# Mutating a nanobody against the pilus subunit EcpA

The surface this nanobody covered on EcpA, the major subunit of the common pilus from Vibrio, was a set of β-strands bordered by loops, with polar and hydrophobic side chains side by side. All structures and binding outcomes described here came from computation, and none was measured.

Target sequence: MKLNTFFLMGATAITFASGAVNAADEASAEVIWSGLIGSSVPSTNLKITGEGGGEIASGTLFIEKDGKFTSTEVILEARDYDSALETTGDRQPLATWSYISAQVMMDGSMSYEADVAVTDQLSGTTFTQGNFNELQTGVVALTVKNEQPITDIAVQGEGQVSVQMTASYEDGL

Starting nanobody: QVQLQESGGGLVQAGGSLRLSCAVSGINVPGSNGYWYRQAPGKQRELVAIILITGKPVYADSAKGRFTISRDNTKNTVYLQMDNLKPEDTAVYYCNAYYAFKHYWGQGTQVTVSS

The two are predicted to dock like this:
Amino acid sequence: MKLNTFFLMGATAITFASGAVNAADEASAEVIWSGLIGSSVPSTNLKITGEGGGEIASGTLFIEKDGKFTSTEVILEARDYDSALETTGDRQPLATWSYISAQVMMDGSMSYEADVAVTDQLSGTTFTQGNFNELQTGVVALTVKNEQPITDIAVQGEGQVSVQMTASYEDGL
Amino acid sequence: QVQLQESGGGLVQAGGSLRLSCAVSGINVPGSNGYWYRQAPGKQRELVAIILITGKPVYADSAKGRFTISRDNTKNTVYLQMDNLKPEDTAVYYCNAYYAFKHYWGQGTQVTVSS
């Protein structure tokens, strides 16, 4: 707390503003349906976790023969995070969530024909891709759905979906 | 083998502009999402802009109205046009491509904005 320091200003490095001048402290995660473990990249003050502050679980797809699919739920939580101590804190109920993108693989190949709908089952919100800060909550239960037939793959009942989400918390709310 | 190489960084006065380039080999840019991140000293890496497979851009709030992400599919290159630069934009800028559930990173280019 106390060691703001005048020692680094005159020494060698150009000192950049280190205070909290920004409101956009965004964490991100990739959530995967199909047995692969998702990943999470925390921000300075926020981290996306799985249930109970734990690892993000993988989900399961239910794929029809024509490539349409639904899924199980995957729970994500936005939690306070101390990046200096690398410690995960409590759920941050004021965090806001954005759906960034989805990628779909069918039988080991990228598919570009799906129209993935990402829905939080707790609020009933279906996210709009690229619409920042669409839902304010500390926890979501995400599902994915595709109602478009897929014609550019050999469907063998194997599929994977990766969804990228971000969460942010702005102090000056 | 996938390689991303950033260029176009440098020193610029506040109010100036820079255009960053990310030359990509080993994957096709139009078949992947393209990202720009930045990391200032003592801060975590943060998202700046995305160009989606569809070609739609997405911007963090700090970039809206000042930065423009684009791509040139014939050159397999992603760009970040940065206008009206401010000292708080000083950072190492990294490009990233997300393809087939894997992220590929460049080594970064330094942008320094003097007052």
């Amino acid at each position: 707390m106390k060691l703001n320091t005048f020692f680094l200003m005159g020494a060698t490095a150009i000192t950049f503003a280190s205070g909290a001048v920004n409101a956009a402290d965004e964490a991100s995660a990739e959530v995967i349906w199909s047995g692969l473990i998702g990943s999470s990249v925390p921000s300075t003050n926020l981290k996306i976790t799985g249930e109970g502050g734990g690892e993000i679980a993988s989900g399961t797809l239910f794929i029809e023969k024509d490539g349409k699919f639904t899924s199980t739920e995957v729970i994500l939580e936005a939690r306070d995070y101390d990046s200096a101590l690398e410690t995960t804190g409590d759920r941050q109920p004021l965090a806001t969530w954005s759906y960034i993108s989805a990628q779909v693989m069918m039988d080991g190949s990228m598919s570009y024909e799906a129209d993935v709908a990402v829905t939080d089952q707790l609020s009933g919100t279906t996210f709009t891709q690229g619409n920042f800060n669409e839902l304010q909550t500390g926890v979501v239960a995400l599902t994915v759905k595709n109602e478009q037939p897929i014609t550019d793959i050999a469907v063998q009942g194997e599929g994977q979906v990766s969804v990228q989400m971000t969460a942010s918390y702005e102090d000056g709310l | 083998q996938v390689q991303l190489q950033e260029s176009g960084g440098g020193l610029v006065q506040a109010g100036g502009s820079l255009r960053l380039s990310c030359a990509v080999s080993g994957i096709n840019v139009p078949g992947s999402n393209g990202y720009w991140y930045r990391q200032a000293p003592g801060k975590q890496r943060e998202l700046v802009a995305i160009i989606l497979i569809t070609g739609k851009p997405v911007y963090a709030d700090s970039a809206k109205g000042r930065f423009t992400i684009s791509r040139d599919n014939t050159k397999n290159t992603v760009y970040l046009q940065m206008d009206n630069l401010k000292p708080e934009d000083t950072a190492v800028y990294y490009c990233n491509a997300y393809y087939a559930f894997k992220h590929y990173w460049g080594q970064g280019t330094q942008v320094t904005v003097s007052s």

Numbering runs sequentially along each chain and follows no antibody scheme. In the starting model, the nanobody's CDR3 lay against the target strands carrying Glu30, Gln103, Met105 and Ser162. CDR1 reached the target's Ser101, Tyr112 and Gln164, while CDR2 extended to the loop residues Gln129, Gly130 and Phe132. Every mutation was made in the nanobody, on the current lead, which at first was this starting design.

## Trial 1: Leu52Tyr and Phe101Leu

Combining Leu52Tyr in CDR2 with Phe101Leu in CDR3 gave a far poorer predicted binder. Leu52 had rested against the target's Gln129, and Phe101 had sat among the target's Ile32, Gln103, Met105, Gln160, Val161 and Ser162. The variant could not be placed reliably, so its contacts were unknown. Leucine may have been too small to fill the aromatic ring's site, but the trial did not separate the two mutations.

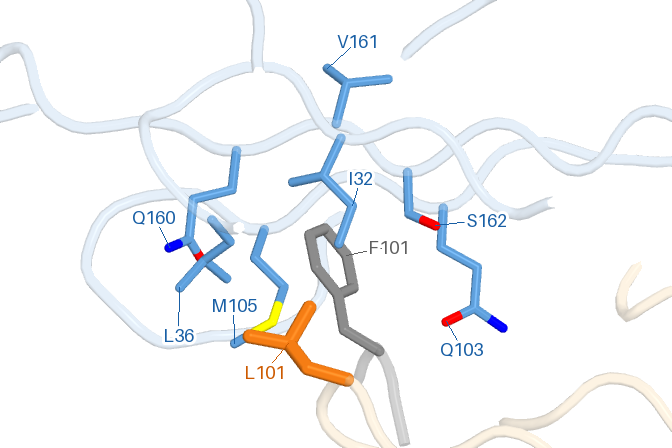
Phe101Leu, overlaid on the earlier pose, with the old side chain in gray, the new one in orange and target residues including Ile32, Gln103, Met105 and Val161 in blue. Here and below, any dashes link polar atoms that lie close in one sampled model; the description keeps to bonds found in a majority of the models.

## Trial 2: Leu52Thr and Tyr59Trp

With Leu52Thr and Tyr59Trp, both in CDR2, the nanobody came out behind in the prediction. Threonine offered less hydrophobic surface than leucine had presented to the target's Gln129, and tryptophan enlarged a side chain that had only grazed the target's Phe132. The modelled binding mode became uncertain, and either mutation could have been responsible.

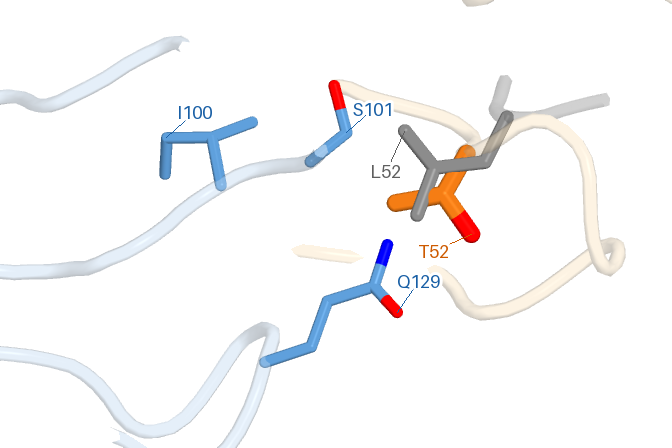
Leu52Thr beside the target's Ile100, Ser101 and Gln129.

## Trial 3: Ala100Met and His103Lys

The CDR3 pair Ala100Met and His103Lys was predicted to be severely damaging. Ala100 had made a backbone hydrogen bond to the target's Gln103 while lying against Met105 and Met110, and His103 had touched and hydrogen-bonded to the target's Glu30. No dependable complex emerged for the variant. Methionine may have crowded the alanine's site, or flexible lysine may have replaced the histidine ring poorly, despite a charge that suits glutamate.

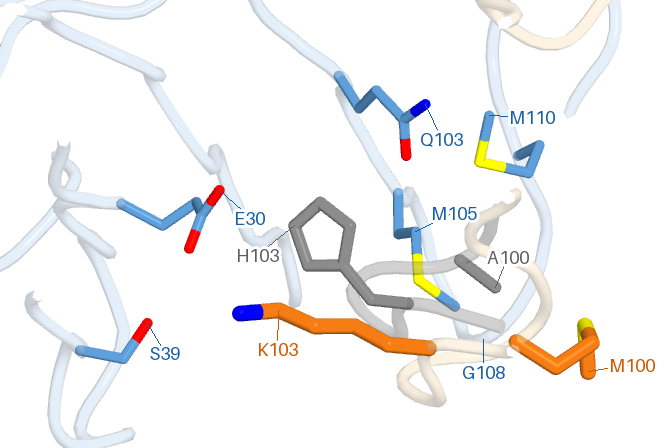
His103Lys and Ala100Met, overlaid on the earlier pose, near the target's Glu30, Gln103, Met105 and Met110.

## Trial 4: Lys56Tyr

Lys56Tyr, in CDR2, was expected to make a weaker binder. The lysine had hydrogen-bonded to the backbone of the target's Gln129, and the tyrosine variant had no well-defined position on the target. A rigid ring may have suited this spot less than a flexible, charged chain, though the contacts did not establish why. The starting design remained the current lead.

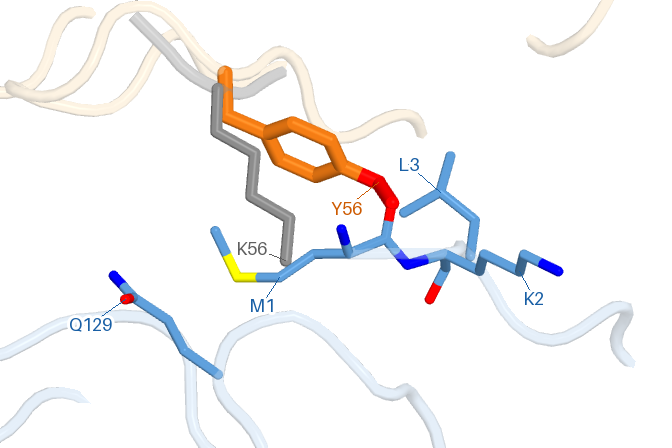
Lys56Tyr with the target's Gln129 and its N-terminal Met1, Lys2 and Leu3.

## Trial 5: Leu52Tyr and Tyr98Trp

Leu52Tyr together with Tyr98Trp in CDR3 came out ahead in the prediction, and both were carried forward. Tyr52 kept the contact with the target's Gln129 and added a hydrogen bond to the backbone of Ile100, something a leucine side chain cannot do. Trp98 gave up the tyrosine's hydrogen bond to the target's Ser162 but retained the backbone bond to Gln103. Its larger ring, previously limited as tyrosine to resting on Glu30 and Gln103, also covered Ser101, Ala102, Ser162 and Gln164.

The nanobody shifted, losing the contact of its Ile50 with the target's Ile100 and the bond from its Lys56 to Gln129. That bond was therefore dispensable in this setting. Neither mutation could take sole credit, but the presence of Tyr52 in an improved design made Phe101Leu the likelier culprit in trial 1.

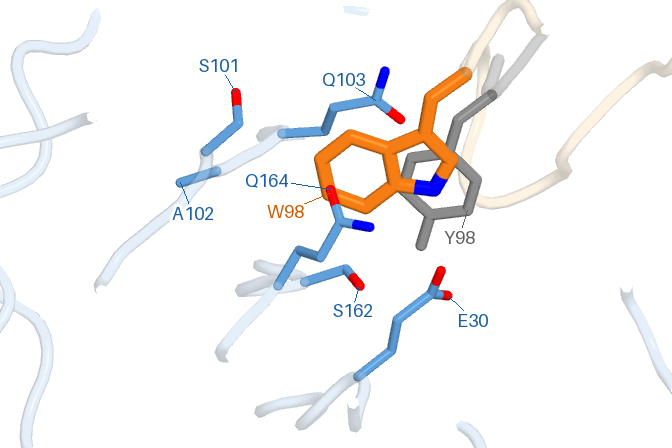
Tyr98Trp against the target's Glu30, Ser101, Ala102, Gln103, Ser162 and Gln164.

## Trial 6: Gly31Leu and Gly34Met

Two CDR1 mutations, Gly31Leu and Gly34Met, produced a better predicted binder, which became the current lead. Leu31 preserved the glycine's backbone hydrogen bond to the target's Tyr112 and added a hydrophobic side chain against that residue. Position 34 had no persistent contact with the target before or after. The leucine offered the more visible explanation, but methionine might have helped by supporting the loop, and the two were not tested apart.

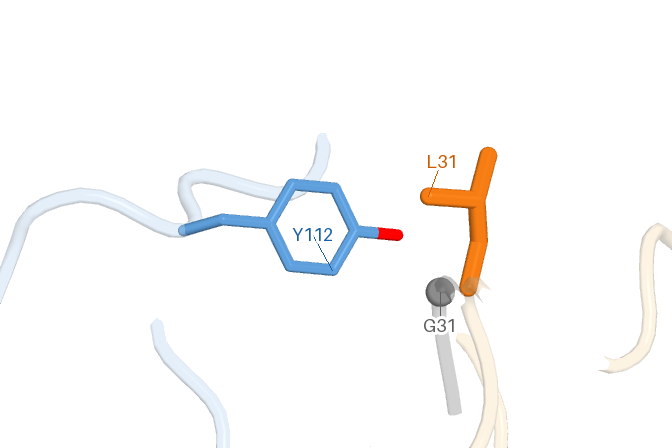
Gly31Leu next to the target's Tyr112.

## Trial 7: Tyr35His and Ile50Ala

Tyr35His in CDR1 and Ile50Ala in CDR2 left the design far behind in the prediction. Tyr35 had hydrogen-bonded to the target's Gln164, whereas Ile50 by then only brushed the target's Ile100. Both replacements were smaller and less hydrophobic, so they may have hollowed out this part of the binding face. The modelled complex was too uncertain to check that idea.

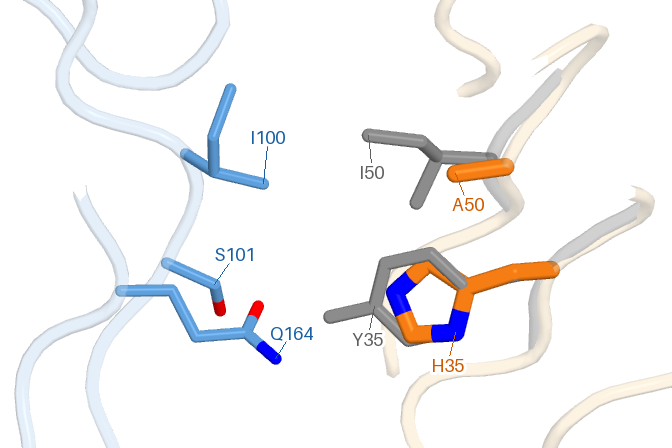
Tyr35His and Ile50Ala, overlaid on the earlier pose, with the target's Ile100, Ser101 and Gln164.

## Trial 8: Tyr35His and Trp98Ala

Pairing Tyr35His with Trp98Ala gave a design expected to be a much weaker binder, again without a trustworthy placement on the target. Alanine removed the broad ring that had spanned the target's strands from Glu30 to Gln103 and Gln164, a plausible cause of a large loss. However, histidine had also replaced the tyrosine bonded to Gln164. Since Tyr35His appeared in the previous trial too, it could have contributed to both results.

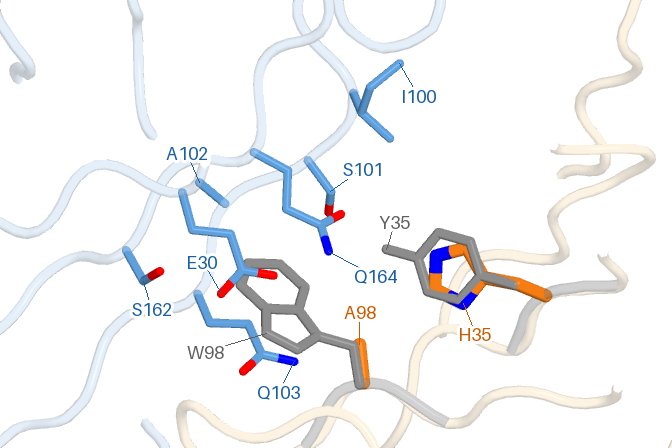
Trp98Ala and Tyr35His, overlaid on the earlier pose, facing target residues including Glu30, Ser101, Gln103 and Gln164.

## Trial 9: Ala100Val

On its own, Ala100Val in CDR3 was predicted to be highly damaging. The alanine had fitted against the target's Met105 and Met110, with its backbone bonded to Gln103, and with valine the binding mode was no longer clear. Together with the methionine variant in trial 3, this suggested a tight site, where extra bulk could push the CDR3 backbone away from the target strand. Hydrophobic neighbours did not guarantee room for a larger hydrophobic residue.

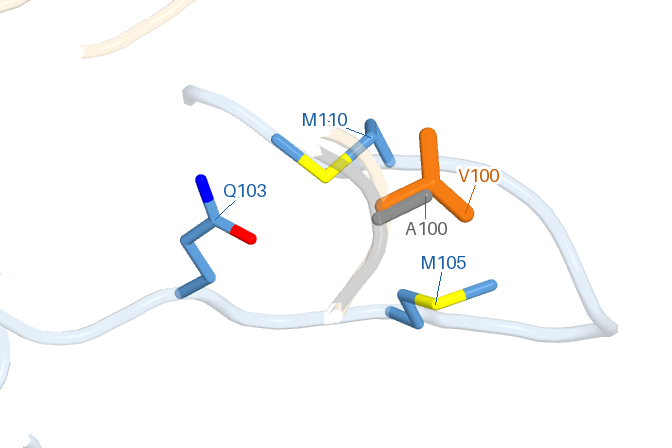
Ala100Val, overlaid on the earlier pose, among the target's Gln103, Met105 and Met110.

## Trial 10: Ile53Arg

Ile53Arg in CDR2 made the nanobody a much poorer predicted binder. Ile53 had leaned on the target's Tyr112, the residue also touched by the nanobody's Leu31. Arginine can interact well with aromatic rings, but here the model found no convincing arrangement of the two proteins. A long, charged side chain probably fitted this small hydrophobic cluster badly.

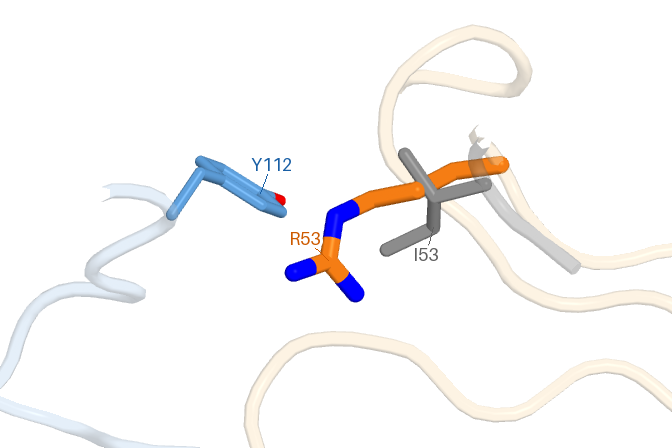
Ile53Arg, overlaid on the earlier pose, beside the target's Tyr112.

## Trial 11: Asn33Asp

Asn33Asp in CDR1 was predicted to be strongly advantageous, and it joined the current lead. Both asparagine and aspartate hydrogen-bonded to the target's Ser101, so the partner did not change. The nanobody did settle differently, bringing its Tyr35 against the target's Ile100, its Tyr52 against Ser101 and its Val58 against Gly130. A carboxylate can accept a stronger hydrogen bond from serine than an amide can, which may have favored this closer fit. The local contacts alone did not account for the size of the gain.

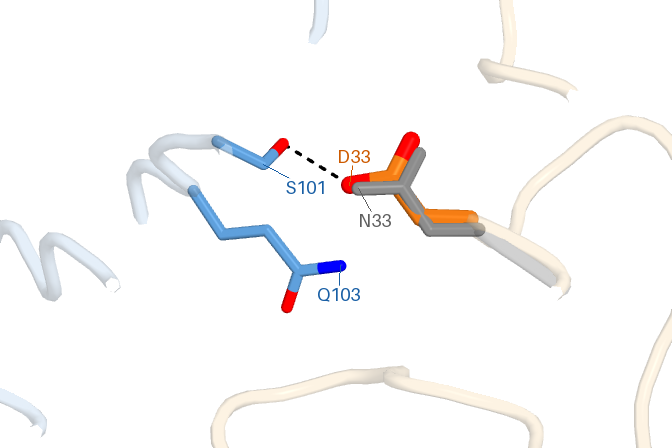
Asn33Asp with the target's Ser101 and Gln103.

## Trial 12: Tyr35Phe

Tyr35Phe was predicted to be tolerated, finishing about level with the current lead, and was not carried forward. Without the hydroxyl, the hydrogen bond to the target's Gln164 disappeared, but the ring stayed against Ile100. An accompanying shift also cost the nanobody's Phe101 its contact with the target's Leu36. The hydroxyl thus seemed to add little, hinting that any harm from histidine in earlier trials came from its smaller, more polar ring.

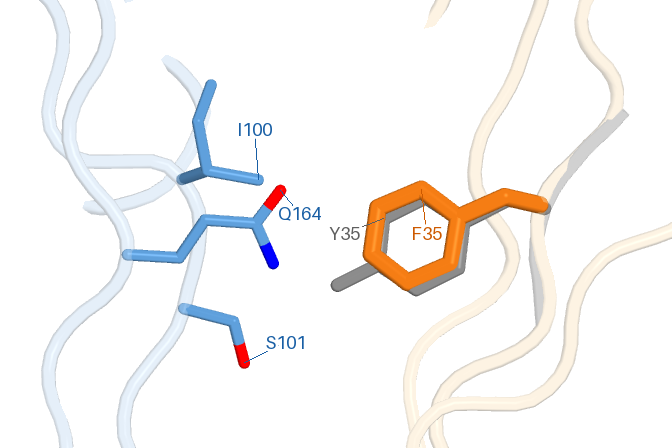
Tyr35Phe near the target's Ile100, Ser101 and Gln164.

## Trial 13: Tyr35Gly and Tyr52Phe

The variant carrying Tyr35Gly and Tyr52Phe was expected to be a far weaker binder. Gly35 lost both the contact with the target's Ile100 and the bond to Gln164. Phe52 still lay against the target's Ile100, Ser101 and Gln129, but could no longer hydrogen-bond to the Ile100 backbone. The nanobody moved, and its framework Gln44 lost a hydrogen bond to the target's Thr44. Since phenylalanine had sufficed at position 35, removing that ring was a likely cause, although the missing hydroxyl at 52 may also have mattered.

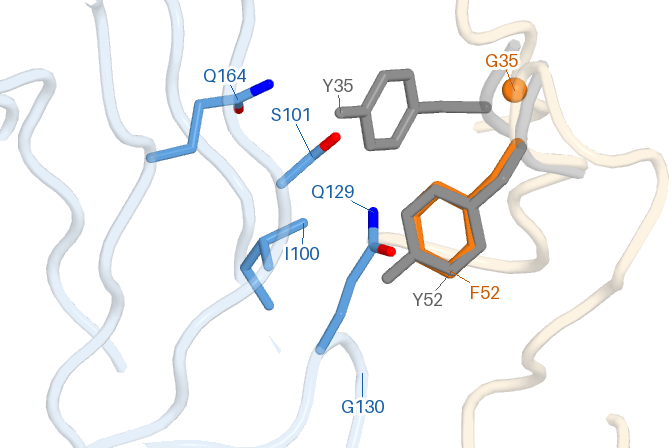
Tyr52Phe and Tyr35Gly with the target's Ile100, Ser101, Gln129, Gly130 and Gln164.

## Trial 14: Tyr52Asp

Tyr52Asp came out far behind in the prediction, and the variant's position on the target was unresolved. The tyrosine had covered the target's Ile100, Ser101 and Gln129 while bonding to the Ile100 backbone. Aspartate was probably too short to do either job, and it put a charge near a hydrophobic side chain. The residue that had helped at position 33 evidently did not suit a site that had accommodated leucine and tyrosine.

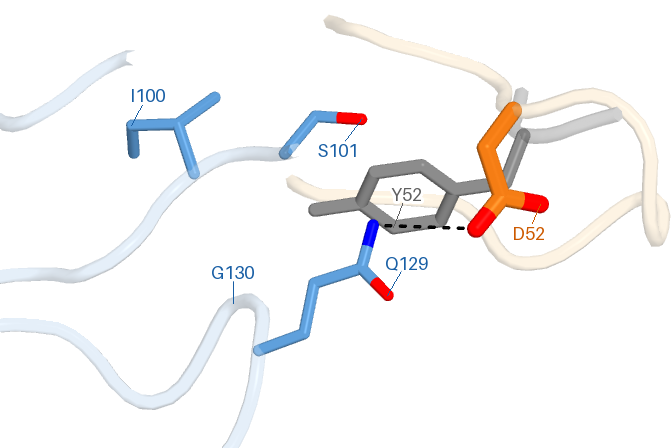
Tyr52Asp facing the target's Ile100, Ser101, Gln129 and Gly130.

## Trial 15: Tyr59Leu and Tyr99Leu

Tyr59Leu in CDR2 with Tyr99Leu in CDR3 yielded a far poorer predicted binder. Position 59 lost its marginal contact with the target's Phe132. Tyr99 had rested on the target's Met110, whereas Leu99 only skimmed Met110 and Gln103. As the nanobody shifted, its Leu31 let go of the target's Tyr112, its Pro30 took over the backbone hydrogen bond there, and its Tyr35 left Ile100. The ring at 99 may have helped hold the loops in position, though its role was not isolated.

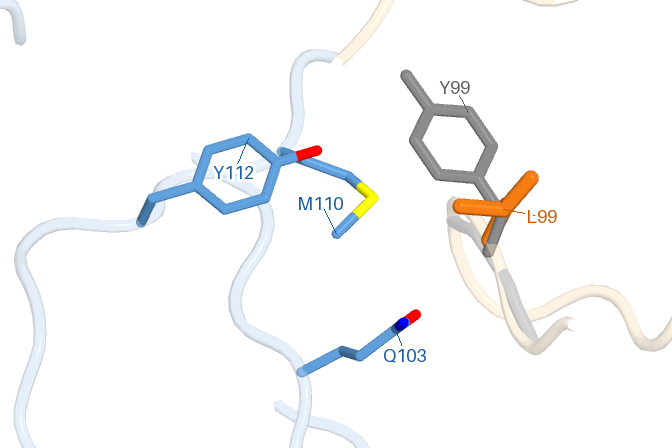
Tyr99Leu with the target's Gln103, Met110 and Tyr112.

## What this surface of EcpA asked of a binder

The best design was the one reached in trial 11, carrying Gly31Leu, Asn33Asp, Gly34Met, Leu52Tyr and Tyr98Trp. It was expected to be a much stronger binder than the starting nanobody, and its interface was modelled with confidence.

Final nanobody: QVQLQESGGGLVQAGGSLRLSCAVSGINVPLSDMYWYRQAPGKQRELVAIIYITGKPVYADSAKGRFTISRDNTKNTVYLQMDNLKPEDTAVYYCNAWYAFKHYWGQGTQVTVSS

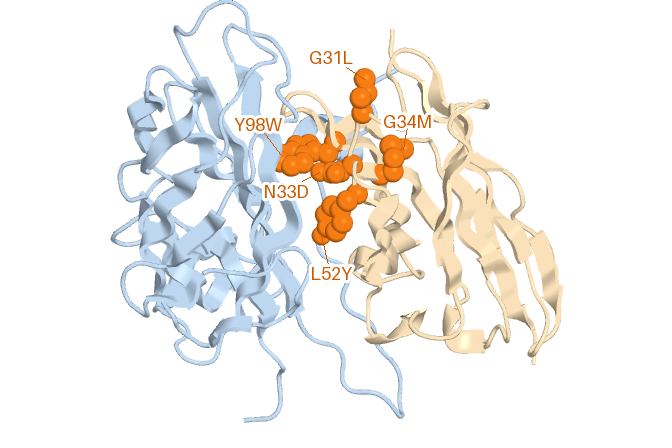
The final complex, with EcpA in pale blue, the nanobody in pale orange and the side chains that differ from the start as orange spheres.

The predictions favored a CDR3 held against the target's Gln103 by backbone hydrogen bonds, with large rings flanking a very small residue. In the nanobody, Trp98 spread across the strands, Tyr99 met Met110, Ala100 fitted against Met105 and Met110, and Phe101 filled the site around Ile32, Met105 and Val161. His103 added a hydrogen bond to the target's Glu30. Of these positions, only 100 was mutated alone, so the other preferences were less certain.

In CDR1 and CDR2, the predictions favored aspartate at 33 for the target's Ser101, and hydrophobic residues at 31 and 53 around its Tyr112. Near the target's Ile100, they favored tyrosine at 52, able to reach the backbone, and either tyrosine or phenylalanine at 35. They argued against added bulk at 100, arginine at 53, aspartate at 52 and, in the starting design, tyrosine at 56. Every combination that replaced one of the interface's aromatic rings with a smaller side chain was also predicted to weaken binding sharply.